# Nanobody variants against a YCII-related domain-containing protein

The target is a YCII-related domain-containing protein from the Terrabacteria group.

Target sequence: MADAGLFVGFGDPVRGRESQALELFNETIRYYSRLQEEGEIESFEPVFLEPHGGDLGGFILIRGDAEKLSALRVSEEFTQFTIKASLCVDKFGVVAADMNERLQSQMAFYTEQIGAIG

Starting nanobody, numbered sequentially along the chain: EVQLVESGGGVVQPGGSLRLSCAASGFTFDILLMYWYRQAAGIERELIASIFNNGRISYVDSVKGRFTISRDNSENTMYLQMNSLRAEDTGLYYCTALIRQDRKGLARYYIYWGQGTLVTVSS

A model of the two together, with the target as the first chain:
Amino acid sequence: MADAGLFVGFGDPVRGRESQALELFNETIRYYSRLQEEGEIESFEPVFLEPHGGDLGGFILIRGDAEKLSALRVSEEFTQFTIKASLCVDKFGVVAADMNERLQSQMAFYTEQIGAIG
Amino acid sequence: EVQLVESGGGVVQPGGSLRLSCAASGFTFDILLMYWYRQAAGIERELIASIFNNGRISYVDSVKGRFTISRDNSENTMYLQMNSLRAEDTGLYYCTALIRQDRKGLARYYIYWGQGTLVTVSS
Repeated sequence: MADAGLFVGFGDPVRGRESQALELFNETIRYYSRLQEEGEIESFEPVFLEPHGGDLGGFILIRGDAEKLSALRVSEEFTQFTIKASLCVDKFGVVAADMNERLQSQMAFYTEQIGAIG
Repeated sequence: EVQLVESGGGVVQPGGSLRLSCAASGFTFDILLMYWYRQAAGIERELIASIFNNGRISYVDSVKGRFTISRDNSENTMYLQMNSLRAEDTGLYYCTALIRQDRKGLARYYIYWGQGTLVTVSS
């Protein structure tokens, strides 16, 4: 069970680049599907949000092994997709996420540190 | 087997209207996104309209105000109402869908294409 993730967040398409953004999204889905087939990621889930007054329009949550995801994030092909996305959508970003056992470890450490400082 | 079947194409005079349909079948999972492409002779196909599973709709500028995309989830059918047709709207119109598949217990996402339906706008 994966205990690490990459949160790939994006806002609305850049005005005038709506078609490019959709084409890139389709290419990204094919790319992540290949990564899943190859075992580089365990899974990914695309989510589109309804209008809600905030900047986030959708996201893709990637789950996998922490070391593999760290290497993926800096790989040439992943970086190319990141650059293209930042040109096609507003508020694009990729951040690491902790879940399951890694999340529990972070919460335990946090609780310990609060007690130590007072 | 997943199939997308377009219908509603035909010959129409400039200023006329047509309604295209795309019926999806053979899937057991979710359809996240459906959209229309068109392809004129000798030109790369172009995305013209899209509709997401959350109801969000997008159009390219050349069809805004003239075309309306809609989706009937109970019939798994997408529609494209085309009004005020022009000669430059002539082309082969493809239905496309992004569909979630669960294979071997894992979510996987595939893009499927229909065969296309021909729209001819002639004076």

All structures and binding outcomes described here are computational predictions, and none has been measured.

1. The first mutant combines F52Y+L98K, in the nanobody's CDR2 and CDR3, and predicted affinity decreases. Neither the starting nanobody nor this mutant settles into a reliable position on the target, so there are no contacts to compare. One replacement adds a hydroxyl to an aromatic ring, and the other puts a positive charge where there was a hydrophobic side chain. Either could be costly if buried, but their effects cannot be separated. The starting nanobody remains the parent sequence.

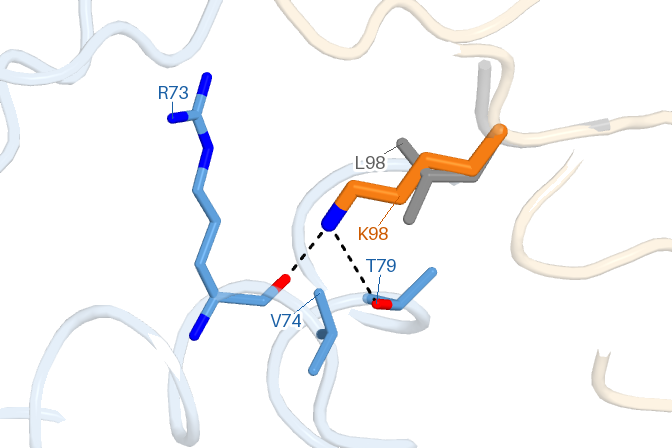
L98K with target R73, V74 and T79, the old binder laid onto the new pose; in the close-ups, the old side chain is gray, the new one orange and target residues blue. Here and below, any dashes link polar atoms that lie close in one sampled model; the text goes by what most predictions agree on, which may be fewer bonds.

2. With Y35L in CDR1, the modelled interaction gets weaker. Leucine keeps some hydrophobic bulk but gives up the tyrosine's flat ring and its hydrogen-bonding hydroxyl. The placement of the nanobody is uncertain both before and after, so the decrease cannot be traced to a particular target residue. Y35 stays.

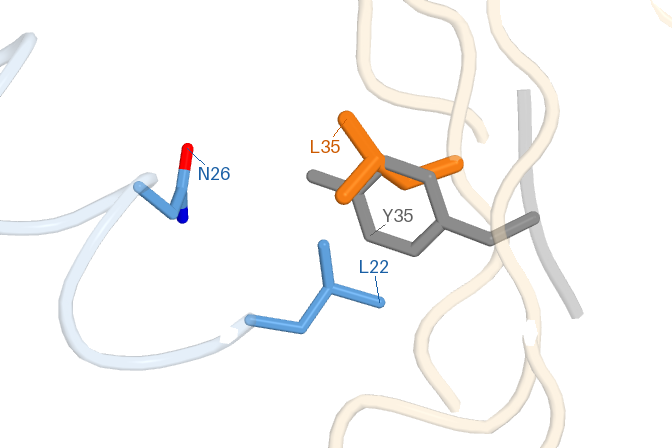
The Y35L replacement, shown with target L22 and N26.

3. F52A cuts the CDR2 phenylalanine back to a methyl group, and predicted affinity decreases. Losing most of a nonpolar side chain may remove useful packing surface, but that is an inference from chemistry alone, since this complex is also too uncertain to interpret. The parent sequence is unchanged.

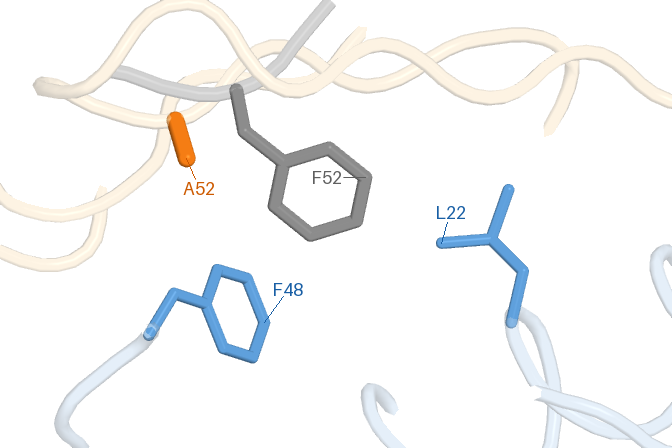
The F52A replacement, shown with target L22 and F48.

4. A107P places a proline in CDR3, and predicted affinity increases greatly. Where the parent sequence has no dependable binding geometry, the mutant adopts a defined one, in which P107 makes a backbone hydrogen bond to Q36 on a target helix. Alanine could make a backbone bond too, so that contact alone hardly accounts for so large a gain. More plausibly, the proline ring restricts the backbone and favors a CDR3 shape that fits the target. This mutant becomes the parent sequence.

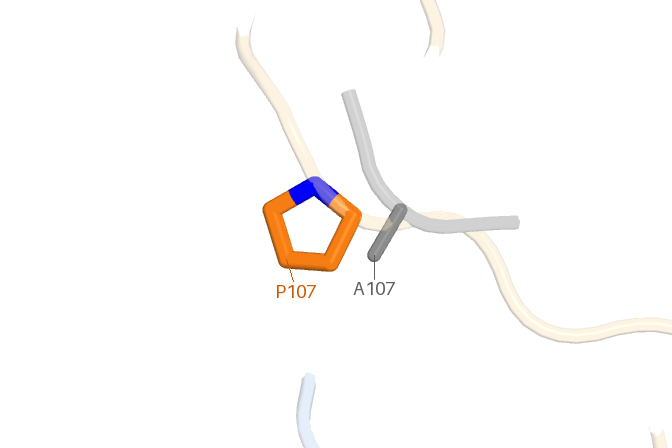
The A107P replacement, with no target residue near enough to be drawn.

5. Y109T+I111V changes two CDR3 residues, and the modelled interaction gets much weaker. In the parent sequence, Y109 lies against target strand residues F44, E45 and P46 and makes a backbone hydrogen bond to target S33, while I111 rests on N26 and I29 of the target helix. The mutant can no longer be placed reliably. Both new side chains are smaller, so they probably fail to fill the space against helix and strand, although the share due to each is unknown. Neither is kept.

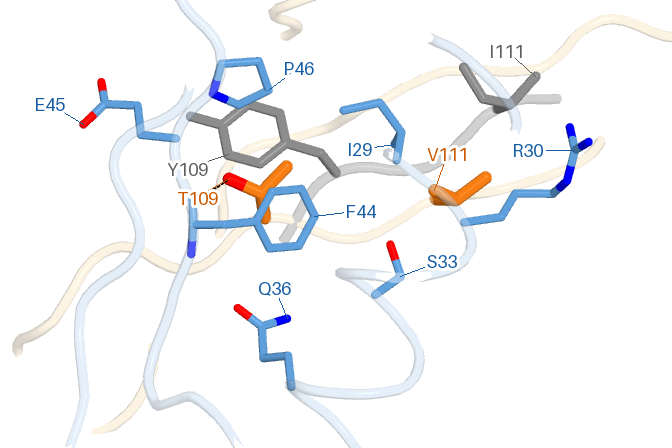
Y109T+I111V, shown with target I29, R30, S33, Q36, F44, E45 and P46.

6. Next comes R108N+Y109M, also in CDR3, for which predicted affinity decreases sharply. The parent's R108 leans on target Q36 and forms a salt bridge with target E37, and its Y109 covers the target strand from F44 to P46. Asparagine is shorter than arginine and uncharged, while methionine offers a flexible chain in place of a rigid ring. The defined binding geometry is lost again. This mutant and the previous one both lack the ring at 109, which suggests that it matters, but each carries a second replacement. The parent sequence stands.

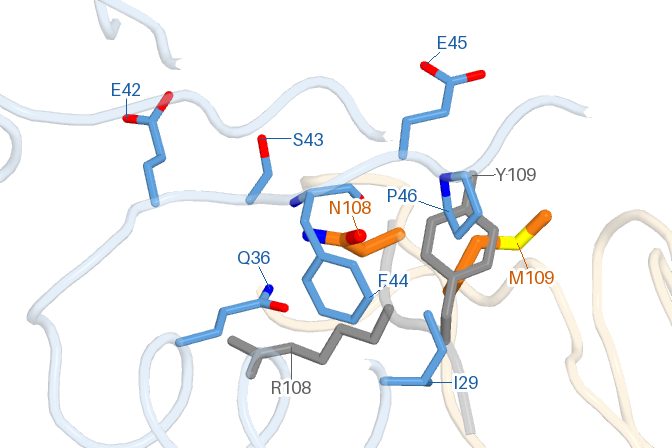
R108N+Y109M, shown with target I29, Q36 and the stretch from E42 to P46.

7. When L32Y is introduced into CDR1, the modelled interaction becomes far weaker. The parent's L32 only grazes target P46, yet with tyrosine there the nanobody has no trustworthy placement at all. A light contact need not mean there is room to grow. The longer, more rigid side chain may crowd the target strand or disturb CDR1 itself, and the contacts cannot distinguish these possibilities. Leucine is retained.

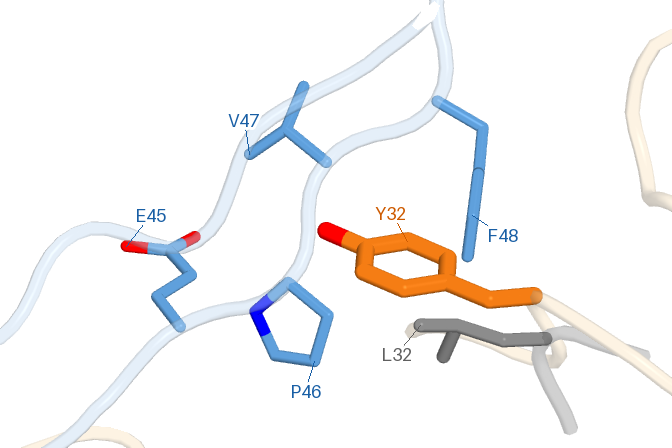
The L32Y replacement, shown with target E45, P46, V47 and F48.

8. Y110Q exchanges a CDR3 ring for a flexible amide, and predicted affinity increases. The position itself is peripheral: tyrosine brushes target I29 and E37, and glutamine has similarly slight contact with target S33 and E37. The clearer changes lie elsewhere. Nanobody L32 now sits firmly against target P46, nanobody Y35 shifts its packing from target L22 to N26, and framework Y37 gains a hydrogen bond to that same asparagine. Removing the ring seems to let the rest of the binding face seat better. Y110Q joins A107P in the parent sequence.

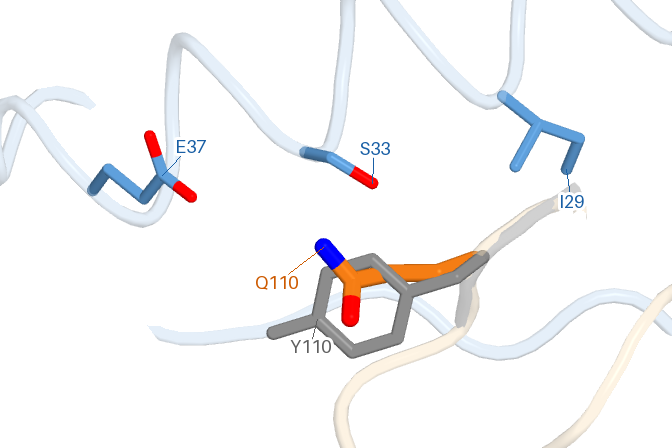
The Y110Q replacement, shown with target I29, S33 and E37.

9. For L33I in CDR1, predicted affinity decreases. The parent's leucine makes only glancing contact with target L22 and F25, whereas isoleucine packs against target F25 and F48, and nanobody Y35 regains its contact with target L22. These added contacts do not explain the loss. Isoleucine branches closer to the backbone and might strain the loop, but that is conjecture. The replacement is dropped.

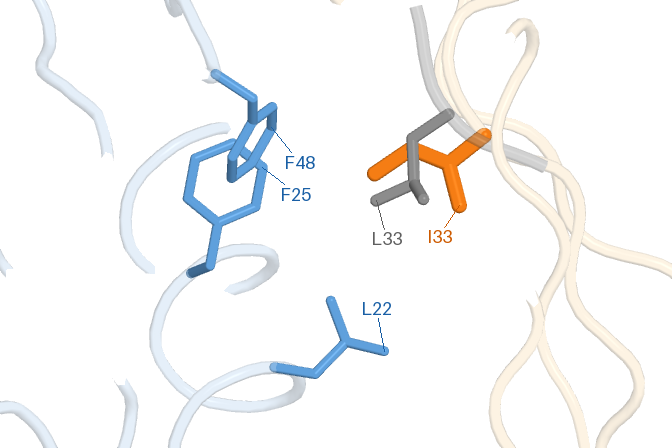
The L33I replacement, shown with target L22, F25 and F48.

10. L32W+R108M pairs a CDR1 replacement with one in CDR3, and the modelled interaction gets much weaker. The parent's L32 fits against target P46 and F48, but tryptophan merely skims E45 and P46. At 108, methionine keeps the arginine's packing against target Q36 and adds E37, though it has no charge to offer that acidic residue. Elsewhere, nanobody L98 loses target F25, while Y35 picks up target L22 and Y109 gains a hydrogen bond to target E45. Given the result for L32Y, the bulky ring at 32 is the likelier cause, although R108M may contribute. Neither is carried forward.

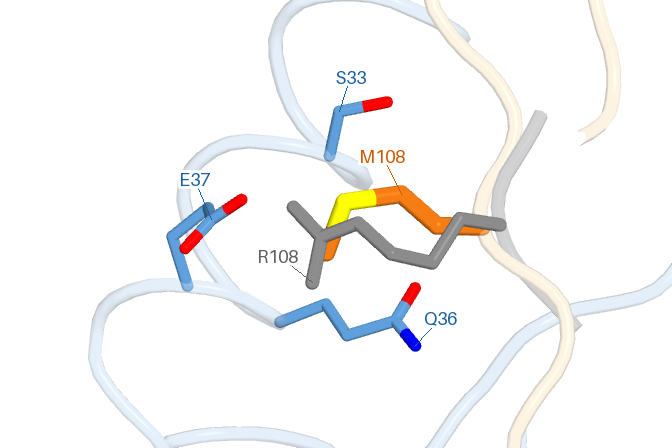
The R108M replacement, shown with target S33, Q36 and E37.

11. Y109F removes the hydroxyl from this CDR3 tyrosine, and predicted affinity is essentially unchanged. Phenylalanine covers target F44, E45 and P46 just as tyrosine does. It also shows the backbone hydrogen bond to target S33, which tyrosine makes in the earlier parent sequence and which needs no hydroxyl. Alongside the threonine and methionine mutants, this suggests that the ring is the useful part of the side chain. The parent sequence keeps Y109.

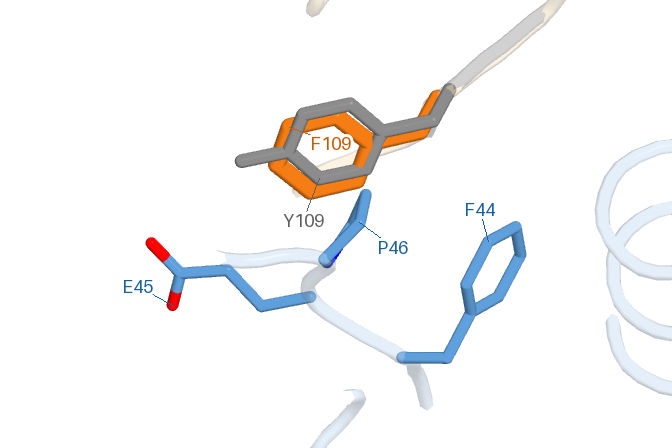
The Y109F replacement, shown with target F44, E45 and P46.

12. With F52M in CDR2, the modelled interaction is about as strong as before. Both side chains rest on target F48, and nanobody Y35 again picks up target L22 with no evident benefit. It appears that F48 does not need an aromatic partner here, since a flexible nonpolar chain serves about as well. The replacement is not adopted.

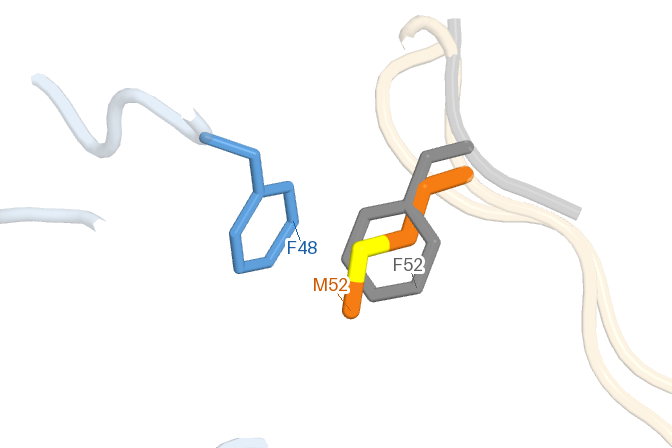
The F52M replacement, shown with target F48.

13. F52P+L98I alters CDR2 and CDR3 together, and predicted affinity increases. Both positions keep their partners: P52 lies against target F48, and I98 against target F25 and I29. The new contacts appear in CDR1, where L32 now reaches target F25 and L33 packs against both F25 and F48. A compact proline and a differently branched aliphatic side chain may allow these leucines to close in on the target's hydrophobic patch. Neither replacement is tested alone, so the gain belongs to the pair, and both enter the parent sequence.

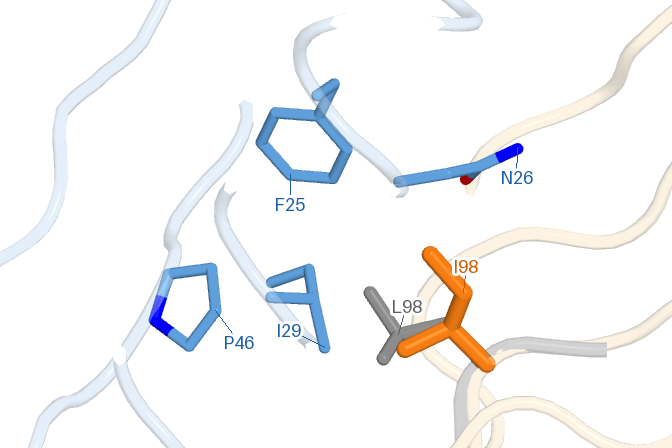
The L98I replacement, shown with target F25, N26, I29 and P46.

14. Y35G removes a CDR1 side chain entirely, and predicted affinity stays about level. The parent's tyrosine both packs against target N26 and hydrogen-bonds to it, whereas glycine makes no lasting contact with the target. The contacts do not explain why this costs so little, though nanobody Y37, which also bonds to N26 in the parent sequence, may be sufficient. The earlier decrease with Y35L arises in a different background, so it does not establish a need for tyrosine. With no gain from glycine, Y35 stays.

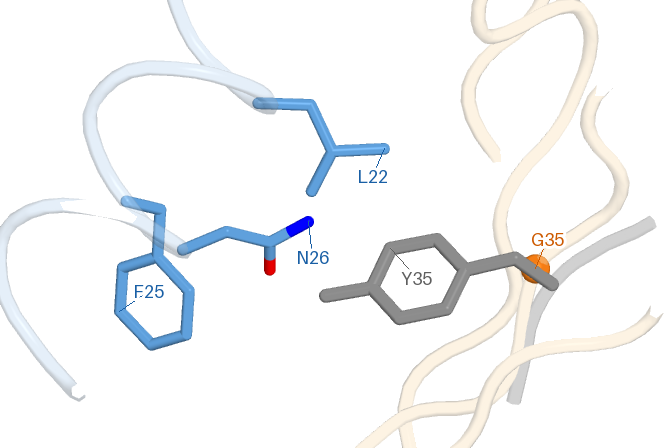
The Y35G replacement, shown with target L22, F25 and N26.

15. In the mutant L33W+R56H, spanning CDR1 and CDR2, the modelled interaction gets far weaker. Tryptophan retains the leucine's contacts with target F25 and F48, but nanobody L32 loses both of those rings and P52 loses F48, as though the large indole were displacing its neighbors. Meanwhile, the salt bridge from nanobody R56 to target D12 disappears, and the shorter, mostly neutral histidine rests on target P51 instead. Crowding, loss of the charge pair or both could be responsible. Neither replacement is kept.

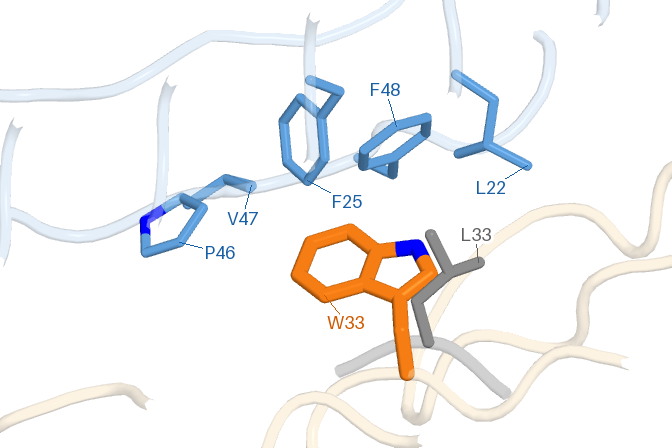
The L33W replacement, shown with target L22, F25, P46, V47 and F48.

The best design in the series is mutant 13, which carries F52P+L98I+A107P+Y110Q relative to the starting nanobody. Its predicted affinity is far higher than that of the start, and its interface is modelled with moderate confidence.

Final sequence: EVQLVESGGGVVQPGGSLRLSCAASGFTFDILLMYWYRQAAGIERELIASIPNNGRISYVDSVKGRFTISRDNSENTMYLQMNSLRAEDTGLYYCTAIIRQDRKGLPRYQIYWGQGTLVTVSS

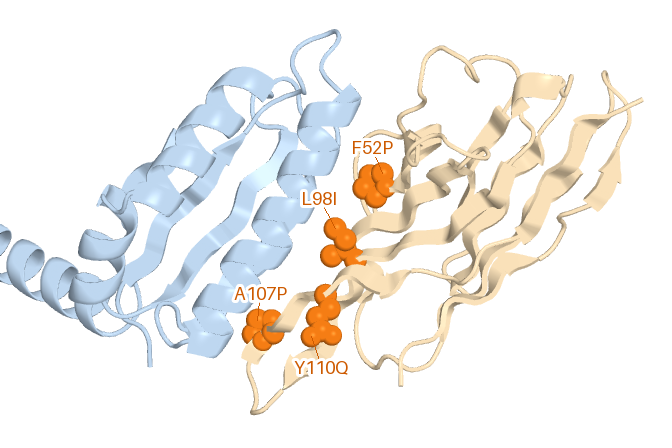
The whole final complex, with the target pale blue, the nanobody pale orange and the side chains of F52P+L98I+A107P+Y110Q as orange spheres.

Against this target, the predictions favor moderately sized nonpolar side chains over the patch formed by target F25, I29, P46 and F48. The nanobody covers it with leucines at 32 and 33, together with proline at 52 and isoleucine at 98. In CDR3 they favor proline at 107, beside target Q36 and S43, and an aromatic ring at 109, either tyrosine or phenylalanine, against target F44 to P46. Glutamine is preferred to tyrosine at the peripheral position 110, and I111 supplies packing along the target helix at N26, I29 and R30.

Polar contacts surround this core. Nanobody R56 and R100 form salt bridges with target D12 and E45 respectively, and nanobody Y37 hydrogen-bonds to target E23 and N26, although no mutant isolates their contributions. The side chain at nanobody position 35 appears dispensable in the best design.

The predictions argue against large aromatics at nanobody position 32, isoleucine at 33 and, in the starting background, leucine at 35 or alanine at 52. With less certainty, because the evidence comes from paired replacements, they also disfavor tryptophan at 33, lysine at 98, and losing the ring at 109 or the arginines at 56 and 108. Overall, predicted affinity is highest when the side chains over the hydrophobic patch leave room for their neighbors to reach it too.